# Nanobody variants against a DUF3168 domain-containing protein

The target was a DUF3168 domain-containing protein.

Target sequence: MTLIVHPDVDQLAVDYFANALAAQGHAQHVGKKVPTKNRPDRFLRVFSNGGPDVSLIATRAQIVAQLYDIDGPRCAATANLVAGLGKAAVGYLFDGYPHVAEARKLGGPTDLDDPDVKTHVRYQVVLEWLIRAKH

Starting nanobody, numbered sequentially along the chain: EVQLVESGGGLVQAGGSLRLFCAASGFTFSDYWMAWLRQAPGKRREWVALIRPGGNAAYAKSVKDRFTISRDNAKNTVSLQMNSLKPEDTAIYFCAKLHDDDDRGYYSWGQGTQVTVSS

A model of the two together, with the target as the first chain:
């Protein structure tokens, strides 16, 4: 029996959006957590909430993308771009494998205050990626 | 009906260049994101380059700085300039249209054009 190890979906999402946003002229900090030191004027927090396995090698993962910006209109515009980029991720190569097999937007962009980050507007986009493990 | 016809593939030595072309019809080309995908033997189809209607592009890390995607909205064409080719770039290359039906992101692609890079 061969054990199947699923990829680090958080790092896949961070890697994809950092690359894709920079290519679109919107380079910014992309990470799993809100920066606590020297917080940038704009950044993306992106992470996976997990999801159900649909086969031995595939999982439907919920991807939460949170756009932070001191400028509200720019934040909203970037959130719309992230929604499009999130749907365009199918086939993106991560660690030599195209893990994202399907993509869908589940919700957003939505203006959702972060009570712990009062200096920034936050918009949230929720995506679903079908993640295929390397096997 | 969406029609995507790729051309310009062929055999080339490592370090060489090729330019791929895609003719698109059956949709309002200037409204859609377009892409190049590729599939090597025994591998799954992978994302190579993406271009928005306004011309901003994104690239897979493995081809960045070597490949350039461009579009001509007046002629309904997408092209891919491929420089510094490596044997690992050997694949069938597909021109693709990104759909957005019911918030789903998926591609339609053509028949593909073969690129073979010899060492």
């Amino acid at each position: 029996m061969t054990l199947i190890v699923h990829p680090d979906v958080d790092q896949l999402a961070v890697d994809y959006f950092a690359n894709a946003l920079a290519a679109q002229g919107h380079a910014q900090h992309v990470g799993k957590k809100v920066p606590t030191k020297n917080r940038p004027d704009r950044f993306l927090r992106v992470f996976s909430n997990g999801g159900p396995d649909v086969s031995l090698i595939a999982t439907r993962a919920q991807i939460v993308a949170q756009l932070y910006d001191i400028d509200g209109p720019r934040c909203a515009a970037t959130a719309n771009l992230v929604a499009g980029l999130g749907k365009a991720a199918v086939g993106y190569l991560f660690d030599g494998y195209p893990h994202v097999a399907e993509a869908r937007k589940l919700g957003g962009p939505t203006d959702l205050d972060d009570p712990d980050v009062k200096t920034h507007v936050r918009y949230q986009v929720v995506l679903e990626w079908l993640i295929r493990a390397k096997h | 009906e969406v029609q995507l016809v790729e051309s310009g593939g062929g055999l080339v030595q490592a370090g060489g260049s090729l330019r791929l072309f895609c003719a698109a019809s059956g949709f309002t080309f200037s409204d859609y994101w377009m892409a190049w995908l590729r599939q090597a033997p025994g591998k799954r189809r992978e994302w190579v380059a993406l271009i928005r209607p306004g011309g901003n592009a994104a690239y897979a890390k493995s081809v960045k700085d070597r490949f350039t995607i461009s579009r001509d909205n007046a002629k309904n064409t997408v092209s891919l300039q491929m420089n510094s080719l490596k044997p690992e770039d050997t694949a069938i290359y597909f021109c693709a249209k990104l759909h957005d039906d019911d918030d789903r992101g998926y591609y339609s692609w053509g028949q593909g054009t073969q690129v073979t890079v010899s060492s």

All structures and binding outcomes came from computational predictions of the complex, and none was measured.

## Round 1: Y106S

Binder Y106, in CDR3, had no stable target contact. Predicted binding for the Y106S variant seemed stronger than for the starting design, and it became the parent sequence. Serine hydrogen-bonded to the target's K87 backbone and packed against its A103. The smaller side chain probably let the loop settle closer, outweighing losses that included a salt bridge from binder D100 to target K87.

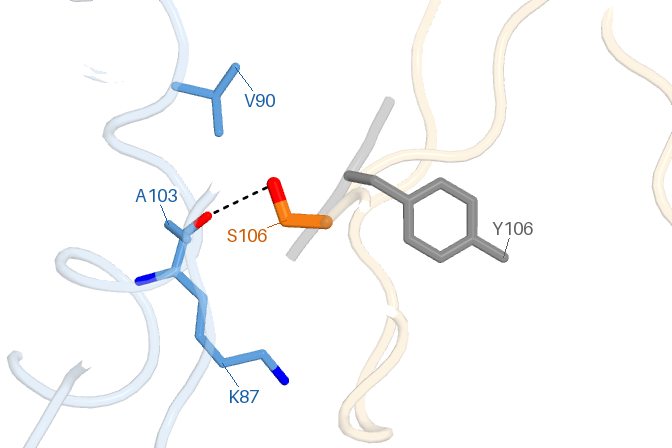
Y106S near target K87, V90 and A103, with the old side chain gray, the new one orange and target residues blue. Here and below, any dashes link polar atoms that lie close in one sampled model; a bond that most other predictions lack is treated as absent in the text.

## Round 2: N56K, A57R and R104Y

In CDR2, N56 grazed target Q24 and the A57 backbone hydrogen-bonded to it. In CDR3, binder R104 lay near the like charges of target R60 and R104. With these substitutions, predicted binding went down. K56 packed against target Q24 and Y104 against target R104, but R57 lacked the backbone bond and binder R52 left target L81. Those losses may have outweighed any relief of charge repulsion.

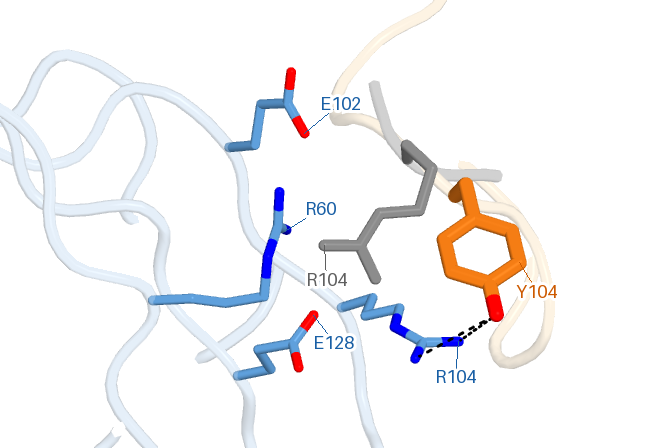
Binder R104Y beside target R60, E102, R104 and E128.

## Round 3: L98K and D101P

In CDR3, L98 rested against target K87 and A88, while D101 brushed K87. Here the pair lowered predicted binding sharply, leaving no reliable model of the complex. Lysine may have been repelled by target K87, or proline may have distorted the loop.

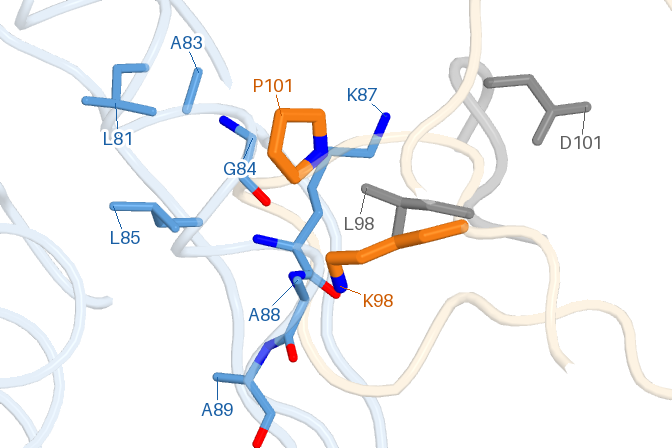
L98K and D101P overlaid on the parent pose, near target G84, K87 and A88.

## Round 4: D103G and Y107I

CDR3 residue D103 scarcely reached target R104, whereas Y107 packed against target A88 and V90 and hydrogen-bonded to the A88 backbone. Modelled binding strength seemed far lower than for the parent sequence. The binder could not be placed with confidence, perhaps because isoleucine lacked the ring's reach or glycine loosened the loop.

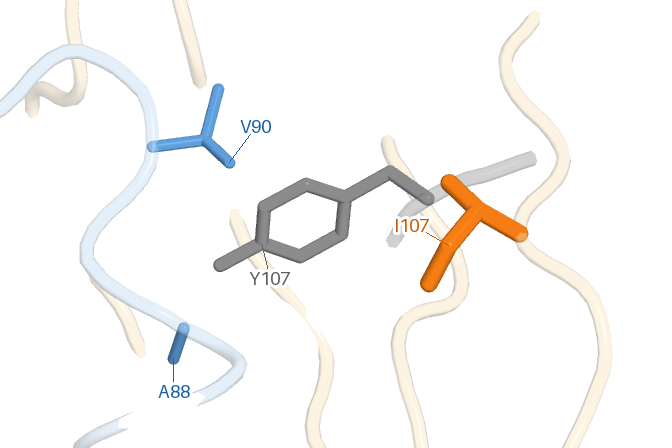
Y107I overlaid on the parent pose, beside target A88 and V90.

## Round 5: N56Q and A58W

Both CDR2 residues made only marginal contact, N56 with target Q24 and A58 with target A23 and Q24. With N56Q and A58W, computed binding went up, and both were carried forward. Q56 remained peripheral, while W58 packed against target Y16, N19, A20, A23 and Y92. Covering this largely helical patch with a broad ring probably explained the gain, although A58W was not tested alone.

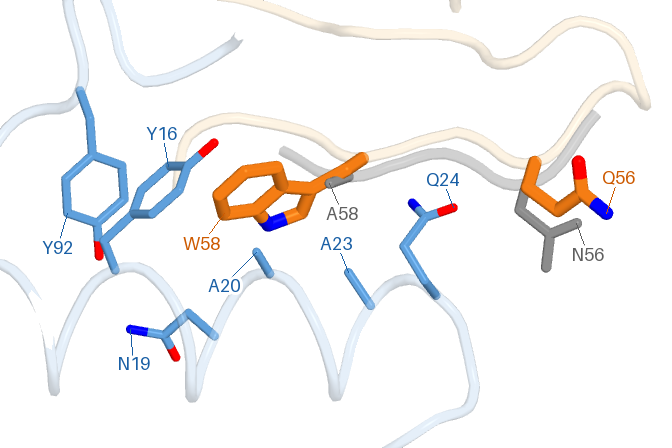
A58W and N56Q with target Y16, N19, A20, A23, Q24 and Y92.

## Round 6: R52I, R104Y and Y107R

R52, in CDR2, hydrogen-bonded to target Q24 and lay against L81. Binder R104 skimmed target R104, and Y107 held its contacts with target A88 and V90. Here the substitutions greatly lowered predicted binding, and no dependable pose emerged. Isoleucine could not supply the side-chain hydrogen bond, and a charge at position 107 probably suited the nonpolar patch poorly.

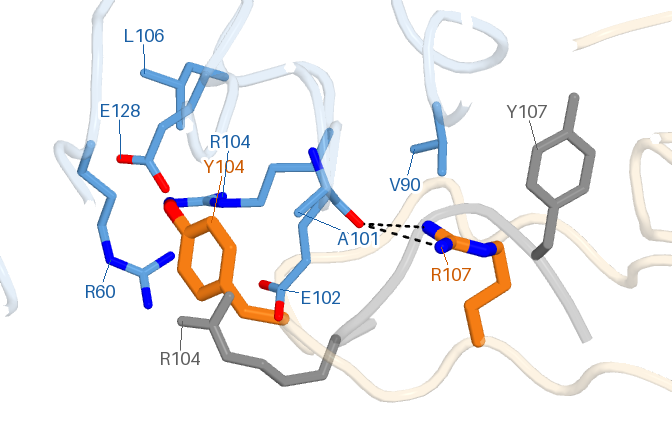
Binder R104Y and Y107R near target R60, V90, E102 and R104.

## Round 7: R52S and W58A

Binder R52 contacted target Q24 and L81, and W58 covered the patch around target A20. Predicted binding for the double variant seemed weaker than for the parent sequence. S52 hardly reached target Q24, and A58 retained only target A20. The binder's Y59 backbone regained a hydrogen bond to target N19, apparently too little to compensate for shortening both side chains.

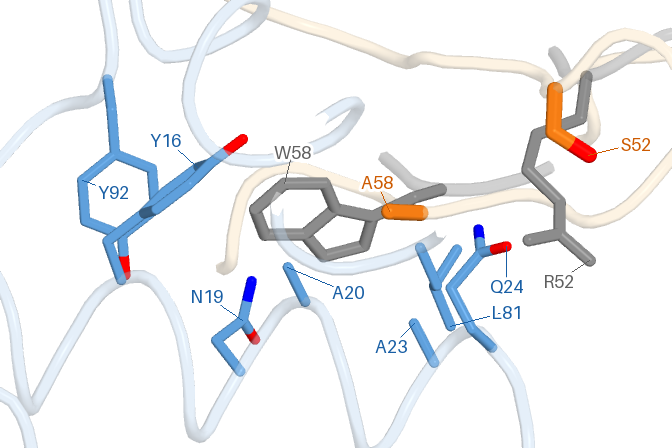
W58A and R52S with target Y16, A20, A23, Q24, L81 and Y92.

## Round 8: L50N, Q56N and H99D

In CDR2, L50 lightly touched target A88, as Q56 did target Q24. In CDR3, the H99 backbone hydrogen-bonded to target K87. Predicted binding went up with these substitutions, and the variant became the parent sequence.

All three positions kept their contacts, while binder S106 lost its packing against target A103 and Y107 its hydrogen bond to target A88. The contacts therefore did not explain the gain, although aspartate may have complemented the positive charge of target K87.

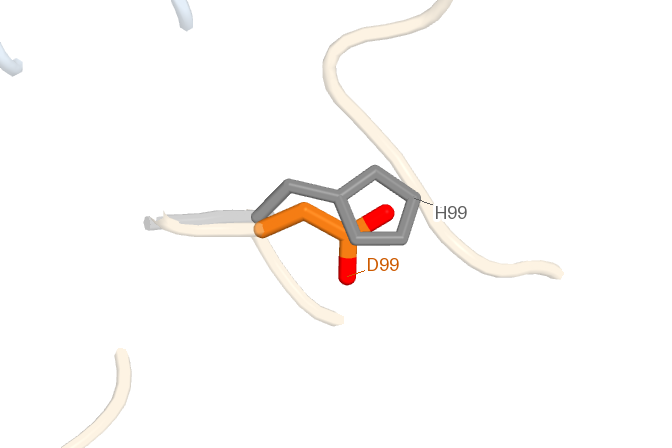
H99D, with no target residue near enough to be drawn.

## Round 9: S106M and Y107F

Binder S106 packed against target K87 and hydrogen-bonded to the target backbone at K87 and A103, while Y107 lay against target A88 and V90. Here the pair lowered computed binding steeply, and the binder's placement became uncertain. Both hydroxyls were removed, but only serine had been hydrogen-bonding to the target in this parent, making the bulkier methionine a plausible cause.

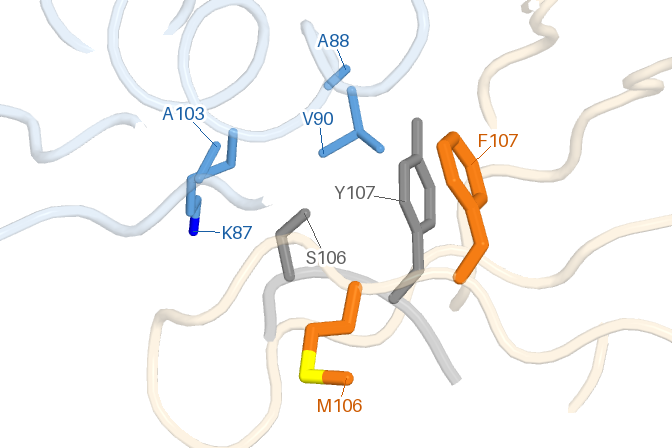
Y107F and S106M beside target K87, A88, V90 and A103.

## Round 10: R52I, W58Q and R104A

Binder R52 hydrogen-bonded to target Q24, W58 now packed only against target A23, and binder R104 had no persistent contact. Expected binding strength seemed far below that of the parent sequence. I52 still touched target Q24 without the hydrogen bond, Q58 met target A20 and A23, and A104 remained free. Losing that bond and the large ring may have unsettled the interface, since binder S106 and Y107 also lost packing.

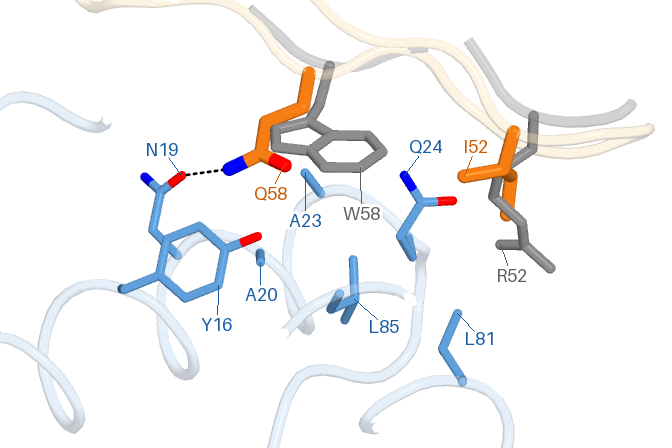
W58Q and R52I near target A20, A23, Q24 and L81.

## Round 11: D99Y and D103N

The binder's D99 backbone bonded to target K87, while its D103 had no steady partner. With both replaced, predicted binding went down markedly, and no trustworthy pose remained. Removing two negative charges may have weakened the attraction of CDR3 to the basic surface around target K87, R104 and K105.

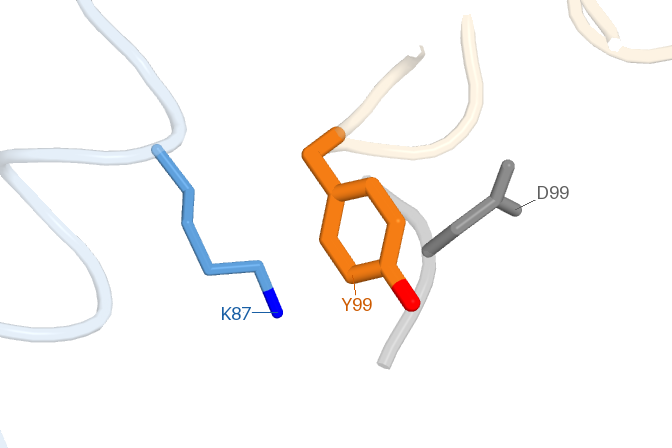
D99Y overlaid on the parent pose, beside target K87.

## Round 12: R52K, D103E and S106R

Binder R52 bonded to target Q24 and S106 to target K87 and A103, while D103 made no lasting contact. Here the substitutions lowered modelled binding severely, leaving the pose unresolved. R52K and D103E preserved charge, so the likeliest cause was S106R, which introduced bulk and positive charge beside target K87. The shorter reach of lysine at position 52 may also have mattered.

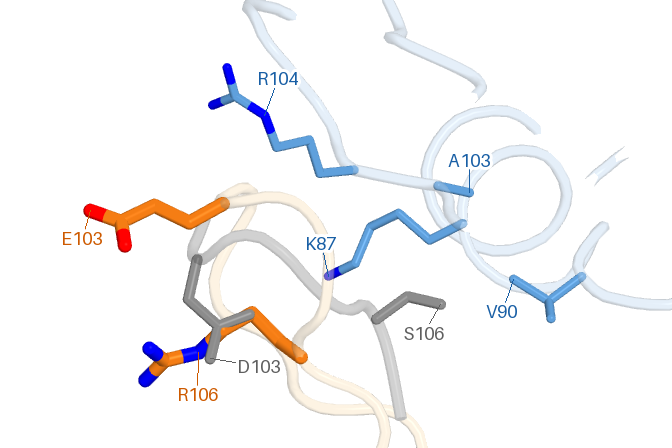
S106R and D103E overlaid on the parent pose, with target K87, V90, A103 and R104.

## Round 13: N56D and R104S

Binder N56 grazed target Q24, and binder R104 lacked a stable partner. Predicted binding for this variant seemed lower than for the parent sequence. D56 and S104 made only glancing contacts, but R52 lost its packing against target Q24, and S106 lost both its packing and its hydrogen bond at target K87. The effect was possibly indirect, through shifts in the loops.

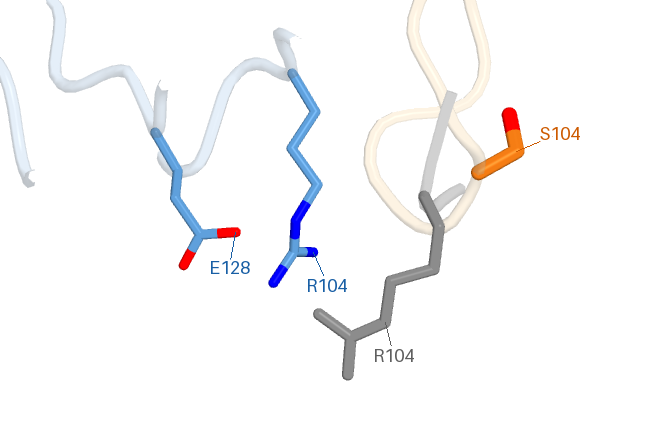
Binder R104S near target R104 and E128.

## Round 14: D99Y and S106L

Binder D99 and S106 both hydrogen-bonded to target K87, and S106 also paired with the target's A103 backbone. Computed binding went down by a wide margin, with no credible pose. Leucine lacked serine's hydroxyl and tyrosine removed a negative charge, and either larger side chain may have crowded target K87.

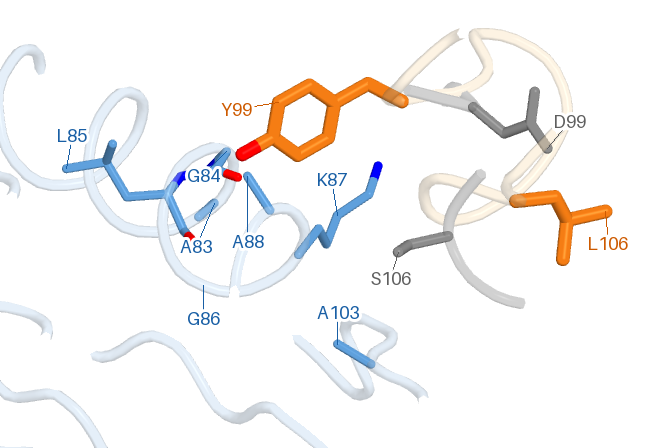
D99Y and S106L overlaid on the parent pose, near target G84, K87, A88 and A103.

## Round 15: W33G and D102E

W33, in CDR1, lay across target helix residues L81, G84, L85 and A88, and D102, in CDR3, rested against target K105. Here the pair lowered predicted binding drastically, and the complex could not be modelled confidently. D102E kept its charge, so removal of the ring from this hydrophobic surface was the more probable cause.

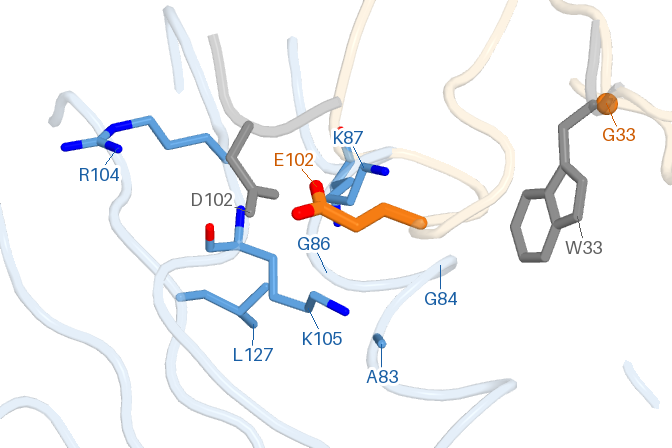
D102E and W33G overlaid on the parent pose, with target G84, K87, R104 and K105.

## Overall best design

The round 8 variant ranked highest, carrying L50N, A58W, H99D and Y106S, with position 56 back at asparagine. Its predicted binding was far better than that of the starting design, and its interface was modelled with confidence.

Final sequence: EVQLVESGGGLVQAGGSLRLFCAASGFTFSDYWMAWLRQAPGKRREWVANIRPGGNAWYAKSVKDRFTISRDNAKNTVSLQMNSLKPEDTAIYFCAKLDDDDDRGSYSWGQGTQVTVSS

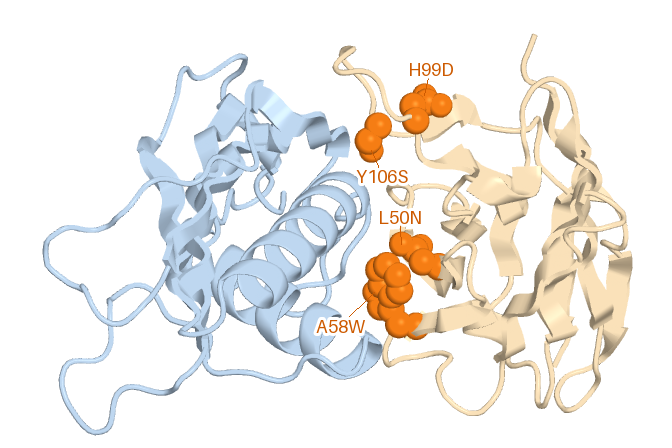
The final complex, with the target pale blue, the binder pale orange and side chains that differ from the start as orange spheres.

## What the predictions favored

The predictions favored aromatic and hydrophobic binder residues over the target's helices and adjoining loop: W33 on target L81 to A88, W58 near target A23, L98 on target K87 and A88, and Y107 on target A88 and V90. Framework residues L37, R44, E46 and W47 contacted the target between V90 and P98 but were never varied.

The preferred polar residues were a long hydrogen-bond donor, R52, facing target Q24, and a small one, S106, against the target backbone at K87. An acidic CDR3, including D99, appeared to suit the nearby basic surface.

The predictions disfavored bulky residues at binder position 106, positive charge at 98 or 107, any tested replacement of R52 or Y107, and loss of W33, W58 or D99. Only Y106S was tested alone, so the other preferences were inferred from combined substitutions.